Reading a nanobody interface with a DUF4440 protein

Target, a DUF4440 domain-containing protein from Pseudomonadota: MLKNKIAYSALLIATFFISFNAHSEEARIENAEERQVMSLINKMTSSLQRGDIEKVMSTYEEGAIVMFEPGMALADREVSAQIFQEMAALKPEVTYSGHEVFIAGNIAMHISPWSMKGKTPDGQEVKQSGLSVAILRRQKDGDWKMIIDNPYASRLEN

Starting nanobody: QVQLVESGGGLVRPGGSLRLSCAASGSSVSDYSMGWYRQAPGKQRELVARIFSGDVPYYADSVKGRFTISRDNAKNAVYLQMNSLKPEDTAVYYCNAAIPGVLGIEYWGQGTQVTVSS

This is the structural model for those sequences.
Amino acid sequence: MLKNKIAYSALLIATFFISFNAHSEEARIENAEERQVMSLINKMTSSLQRGDIEKVMSTYEEGAIVMFEPGMALADREVSAQIFQEMAALKPEVTYSGHEVFIAGNIAMHISPWSMKGKTPDGQEVKQSGLSVAILRRQKDGDWKMIIDNPYASRLEN
Amino acid sequence: QVQLVESGGGLVRPGGSLRLSCAASGSSVSDYSMGWYRQAPGKQRELVARIFSGDVPYYADSVKGRFTISRDNAKNAVYLQMNSLKPEDTAVYYCNAAIPGVLGIEYWGQGTQVTVSS
Repeated sequence: MLKNKIAYSALLIATFFISFNAHSEEARIENAEERQVMSLINKMTSSLQRGDIEKVMSTYEEGAIVMFEPGMALADREVSAQIFQEMAALKPEVTYSGHEVFIAGNIAMHISPWSMKGKTPDGQEVKQSGLSVAILRRQKDGDWKMIIDNPYASRLEN
Repeated sequence: QVQLVESGGGLVRPGGSLRLSCAASGSSVSDYSMGWYRQAPGKQRELVARIFSGDVPYYADSVKGRFTISRDNAKNAVYLQMNSLKPEDTAVYYCNAAIPGVLGIEYWGQGTQVTVSS
């Protein structure tokens, strides 16, 4: 009666995949300064989800460049605020599935895959994803602000 | 679903003016970022002007100071006033409805021809 030994091999493979994904995510967050950069990114995202556009704009330097779609990079703060107000009307739910932070002096780079769910004003479901690259500068008070924000970093791969 | 119909194109001499209209149906123009694009033969379609919430406009550098985008929510329409027209403005002009930051939801009209020639 040797039939029962083969059934146990398949269960071990599934267990390893689950554990590997959880450990990969946690290993990326090690540094207090990296947590400060991530906190600024999360402040922008949560503020957008609440429709608090003044707080969204506070995460950017005055002359920051924001890419709102491939090929449309804007430094106009008034126009950017209006675009963020329209994006907030989608009731967006944004998820980051990982991140890397690199810091060189007073400059940081944050890289993260993102996904978003939302709904258009006429009721259509929205589901979208991409790769975000943000460049940040350390302020005099020690906080960070974005100077370049590009959520379409993967566009050159397609 | 949004349907867009452009009108007002035609033939005009250099220095002349045209007013393009875009009539929308199926949804309110106030629910979208409305824009005008153009495509000349052998070229890629390019953004000309866009109007955002609060009637804040954006213009391509090539048309700043000559073109004006506007919206009339009561008529459910968007307009492009084109002044000081140049031969380089010759193209098919398309009305577009989109939502900023959402790449897969946009609607296009069939276009209207604008020809600027001597």

The nanobody's CDR2 loop lies against the target helix carrying Val79, Ile83 and Glu86, while CDR3 reaches toward target Gln128 and Tyr152. Numbering is sequential along each chain, not by an antibody scheme. However plausible, all structures and binding effects here are computed, not measured.

1. Would Gly101Tyr in CDR3 disrupt binding? Result: Yes, predicted binding is impaired. Glycine's backbone hydrogen-bonds to target Gln128 and Tyr152. Tyrosine packs against target Phe68 and Tyr152 but keeps only the Gln128 bond. Neighbouring binder residues also lose contacts, suggesting crowding.

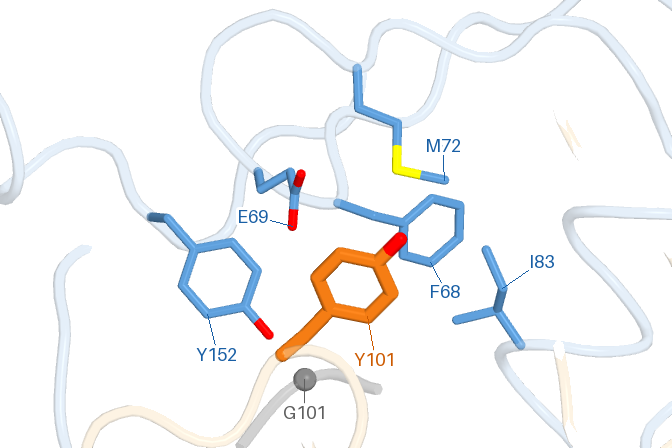
Gly101Tyr near target Phe68 and Tyr152, with the old side chain gray, the new one orange and target residues blue. In every panel, a dashed line is a polar contact in that particular model; a bond that most other predictions lack is treated as absent in the text.

2. Does Tyr32Trp in CDR1 strengthen binding? Result: No, predicted binding roughly matches the working design, the best so far. A hydrogen bond to target Asp122 gives way to packing on that residue, so the bond appears dispensable. Tyr32 stays.

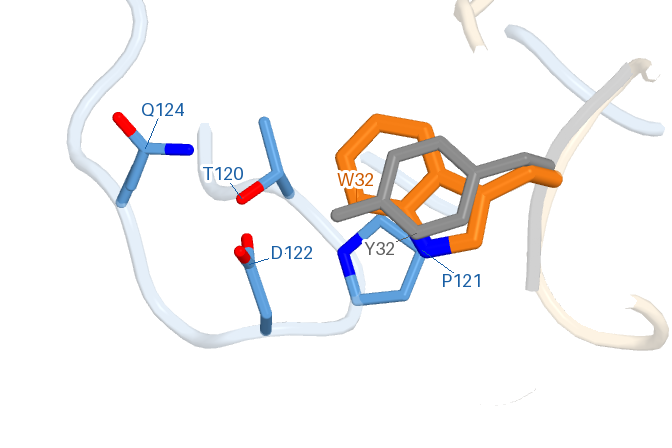
Tyr32Trp beside target Pro121 and Asp122.

3. Is Ile105Pro in CDR3 tolerated without loss of affinity? Result: Yes, modelled affinity is about unchanged. Isoleucine rests on target Thr120 and Gln124, whereas proline makes no steady contact, so that packing probably contributes little. The replacement is not kept.

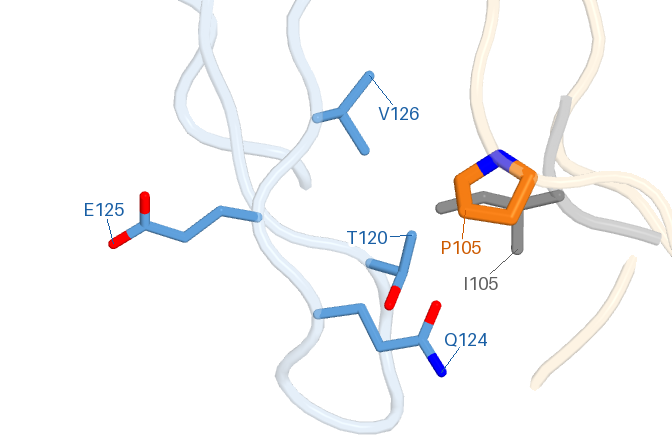
Ile105Pro near target Thr120 and Gln124.

4. Assess whether Gly101Ile damages binding. Result: It does; predicted binding suffers. Both backbone hydrogen bonds survive and isoleucine adds packing on target Met87 and Tyr152, although binder Ile105 leaves target Thr120. The contacts hardly explain the decline; the loop may need glycine's smallness or flexibility.

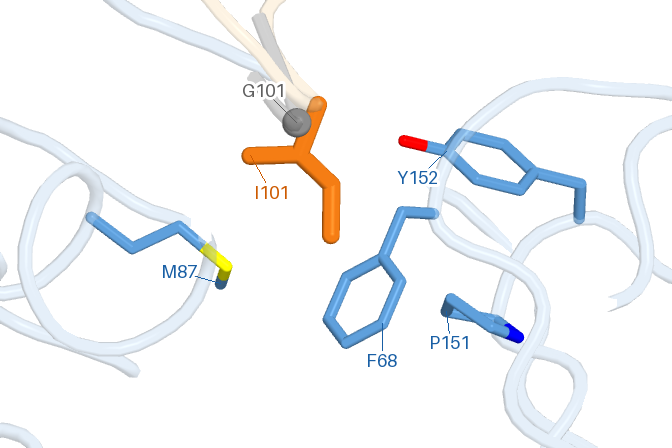
Gly101Ile near target Met87 and Tyr152.

5. If we swap in Phe52Tyr, Val56Gly, Leu103Ile and Ile105Trp, does the binder hold on differently? Result: Yes, it is predicted to lose some hold. In CDR2, Tyr52 gives up target Met72 and Glu86, and Gly56 only grazes Val79 and Gln82. Ile103 retains leucine's contacts and Trp105 adds target Glu125 and Val126. Thinner CDR2 packing may outweigh those gains.

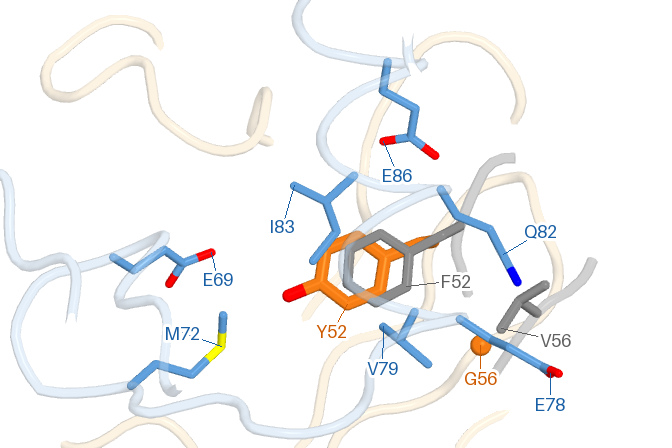
Phe52Tyr and Val56Gly near target Met72, Val79, Gln82 and Glu86.

6. Would Phe52Met alone disrupt binding? Result: Yes, computed binding weakens. Methionine preserves packing on target Met72, Val79 and Ile83 but not Glu86, and binder Val56 and Pro100 lose contacts with the same helix. Its flexible chain may support the surrounding loops less well.

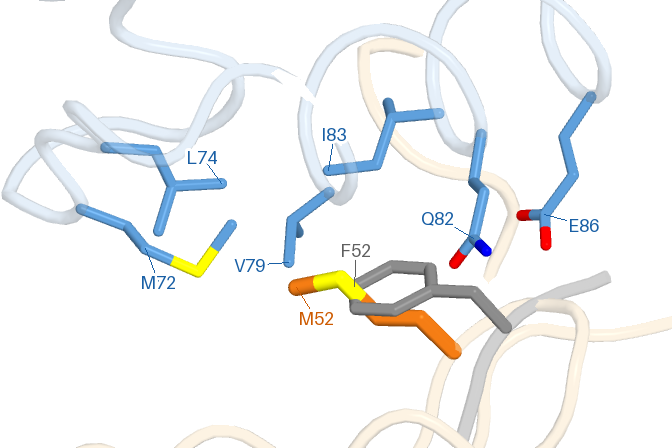
Phe52Met among target Met72, Val79, Ile83 and Glu86.

7. Do Val56Pro, Tyr58Glu, Ile99Ala and Leu103Val bring stronger binding? Result: No, predicted binding weakens sharply. The original side chains cover target Val79, Leu74, Leu90 and Pro70, respectively. Shrinking or charging such nonpolar contacts is plausibly costly, but the variant cannot be placed reliably, so its contacts are unknown.

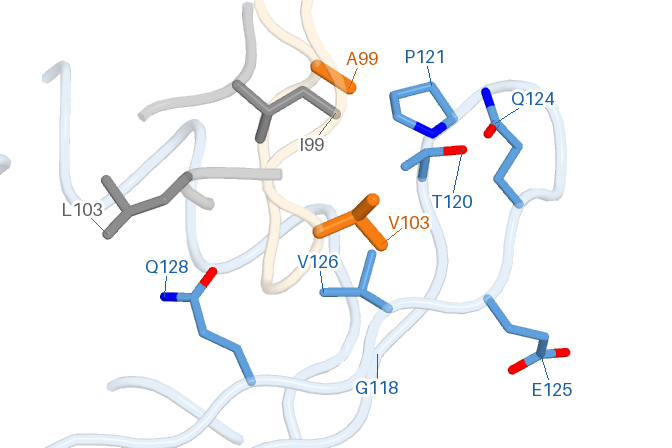
Leu103Val and Ile99Ala laid onto the earlier design's pose, near target Thr120, Val126 and Gln128.

8. Are Phe52Ile, Tyr58Phe and Leu103Phe tolerated without loss of affinity? Result: Yes, and predicted affinity even improves. The pose shifts. Ile52 keeps target Met72 and Val79, while Phe58, lacking the hydroxyl, extends from Leu74 onto Gly71 and Met72. Phe103 trades target Pro70 and Tyr152 for Glu69, which framework Leu47 also reaches. Fuller coverage of this patch may help, though no single replacement can be credited. All three enter the working design.

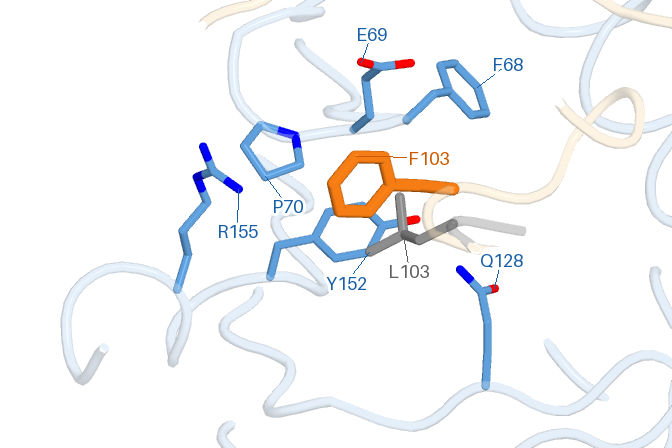
Leu103Phe near target Glu69, Pro70 and Tyr152.

9. Assess whether Ser53Lys in CDR2 damages binding. Result: It does; modelled binding declines. Serine packs on target Gln82 and Glu86 and hydrogen-bonds to the latter. Lysine merely packs on Glu86, forming no salt bridge despite its opposite charge. A short hydroxyl side chain seems to fit better.

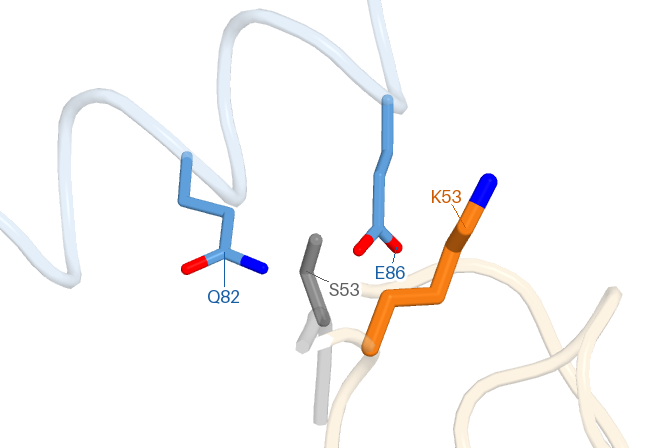
Ser53Lys beside target Gln82 and Glu86.

10. With Arg50Lys, Ser53Arg, Phe58Tyr and Phe103Tyr, does the binder hold on differently? Result: Yes, its predicted hold is much weaker. Lys50 preserves the salt bridge to target Glu69, but Arg53 loses Gln82 and Tyr58 loses Gly71 and Met72. Binder Tyr103 and Leu47 both leave Glu69. Undoing the packing gained in step 8 probably contributes.

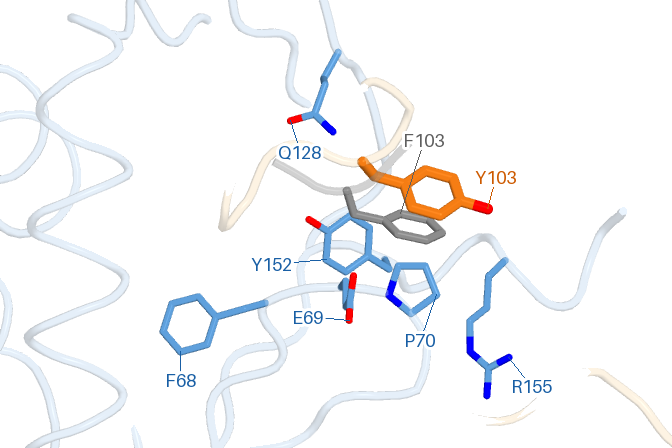
Phe103Tyr near target Glu69, Pro70 and Tyr152.

11. Would Ser53Asn, Pro100Arg and Phe103Leu disrupt binding? Result: Yes, binding is expected to weaken. Asn53 hydrogen-bonds to target Gln82 instead of Glu86, Arg100 turns proline's packing on Glu86 into a salt bridge, and Leu103 loses the backbone bond to Gln128. The new charge pair apparently cannot offset the other changes.

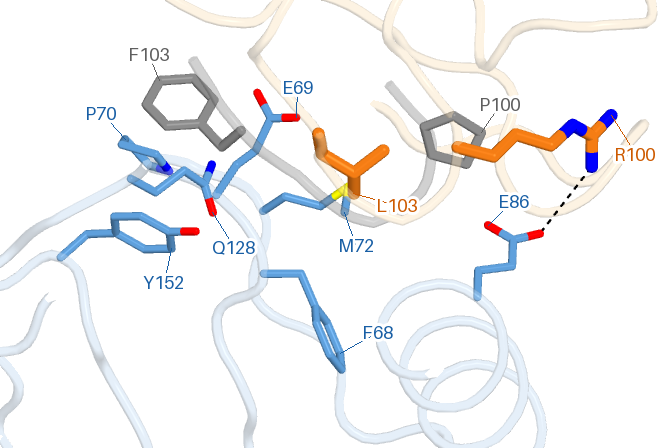
Phe103Leu and Pro100Arg near target Glu69, Glu86 and Gln128.

12. Do Ile52Tyr, Phe58Tyr, Pro100Arg and Ile105Val bring stronger binding? Result: No, predicted binding falls. In a shifted pose, Arg100 pairs with target Glu69, and Val105 exchanges Lys127 for Thr120. Binder Tyr52 and Leu47 leave target Met72, and Tyr58 has no lasting contact. Uncovering that hydrophobic patch is a likely cost.

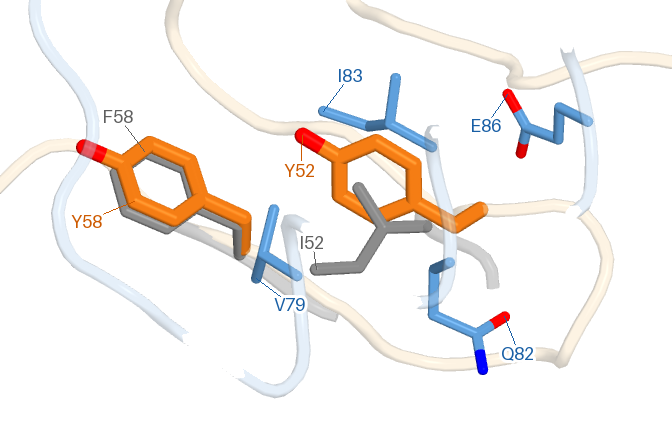
Ile52Tyr and Phe58Tyr near target Val79, Gln82 and Ile83, with the old binder laid onto the new pose.

13. Is Val102Phe in CDR3 tolerated without loss of affinity? Result: Yes, and computed affinity rises. Phenylalanine keeps valine's contacts with target Leu90, Val126 and Gln128 and also reaches Met116. The larger ring probably fills this mostly hydrophobic surface better. It joins the working design.

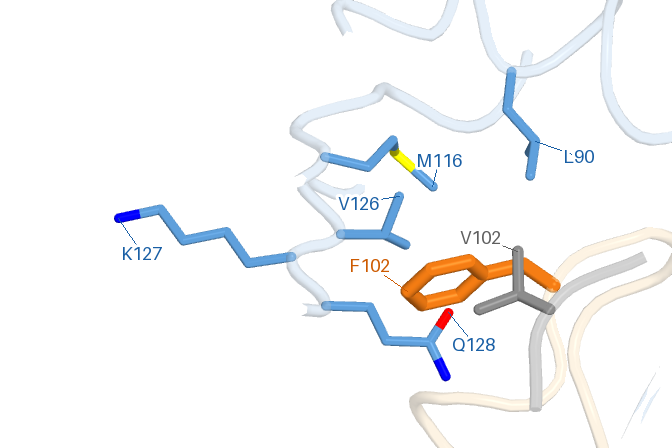
Val102Phe among target Leu90, Met116, Val126 and Gln128.

14. Assess whether Ser53Asn, Pro100Arg and Phe102Val damage binding. Result: They do; predicted binding suffers heavily. Asn53 packs on target Glu86, which serine only brushes, and Arg100 forms a salt bridge there, but Val102 loses Met116 and Val126. Step 13 suggests that removing the ring explains part of the drop.

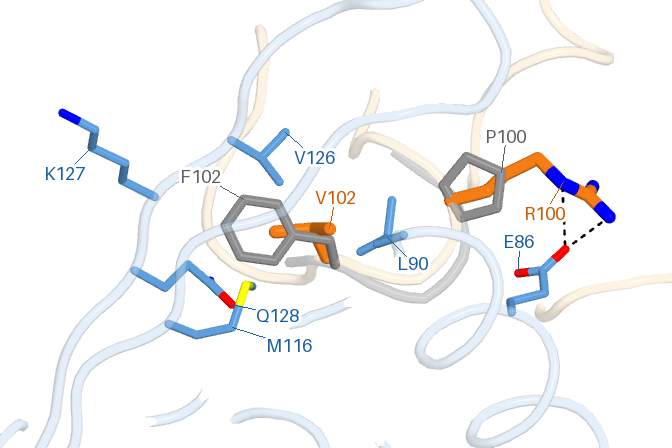
Phe102Val and Pro100Arg near target Glu86, Met116 and Val126.

15. If we swap in Ser53Thr, Gly101Asn and Phe103Tyr, does the binder hold on differently? Result: Yes, its modelled hold is far weaker. Thr53 and Asn101 turn glancing contacts into packing on the target helix and hydrogen bonds to Glu86. Tyr103 keeps target Glu69 but loses Phe68 and Met72, and binder Leu47 and Arg50 also leave Met72. Lost nonpolar packing and the loss of glycine are both plausible causes.

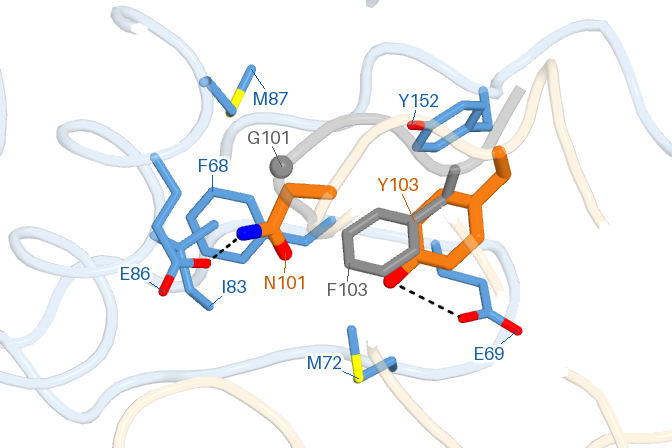
Phe103Tyr and Gly101Asn near target Phe68, Met72, Ile83 and Glu86.

16. Would Val56Ile, Gly104Met, Ile105Val and Glu106Arg disrupt binding? Result: No, they enhance predicted binding. Ile56 firms up contact with target Val79, and Val105 keeps Val126. Where glycine barely reached, Met104 packs on target Pro70 and Tyr152 and bonds to Gln128 through its backbone. Arg106 replaces a like charge near target Glu69 with a salt bridge. The last two look most helpful, but neither is tested alone. All four are kept.

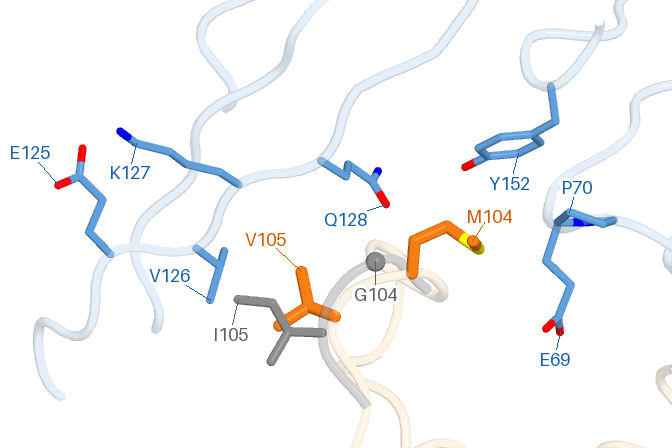
Gly104Met and Ile105Val near target Pro70, Val126, Gln128 and Tyr152.

The best design overall combines steps 8, 13 and 16, and is predicted to bind far better than the start, with a confidently modelled interface: QVQLVESGGGLVRPGGSLRLSCAASGSSVSDYSMGWYRQAPGKQRELVARIISGDIPFYADSVKGRFTISRDNAKNAVYLQMNSLKPEDTAVYYCNAAIPGFFMVRYWGQGTQVTVSS

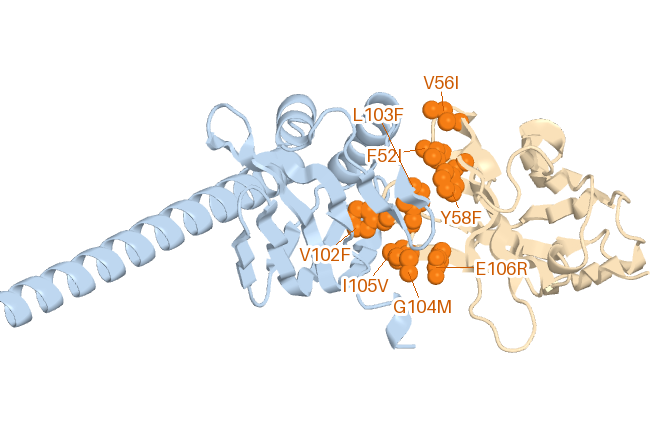
The final complex, with the target pale blue, the binder pale orange and side chains that differ from the start as orange spheres.

For this target, the predictions favor broad nonpolar packing. Binder Phe102, the only replacement to improve predicted binding alone, covers target Met87, Leu90, Met116 and Val126. Binder Leu47, Ile52, Phe58 and Phe103 surround target Met72, while Ile56 meets Val79 and Met104 covers Pro70 and Tyr152. They also favor positive side chains at binder 50 and 106 facing target Glu69, a small serine at 53 bonding to Glu86, and a CDR3 backbone bond to Gln128. Binder positions 32 and 105 seem more forgiving.

The predictions argue against bulk at binder 101, methionine at 52 and lysine at 53. Tyrosine at 52, 58 or 103 and arginine at 100 also look unfavorable, although those replacements are tested only in combinations.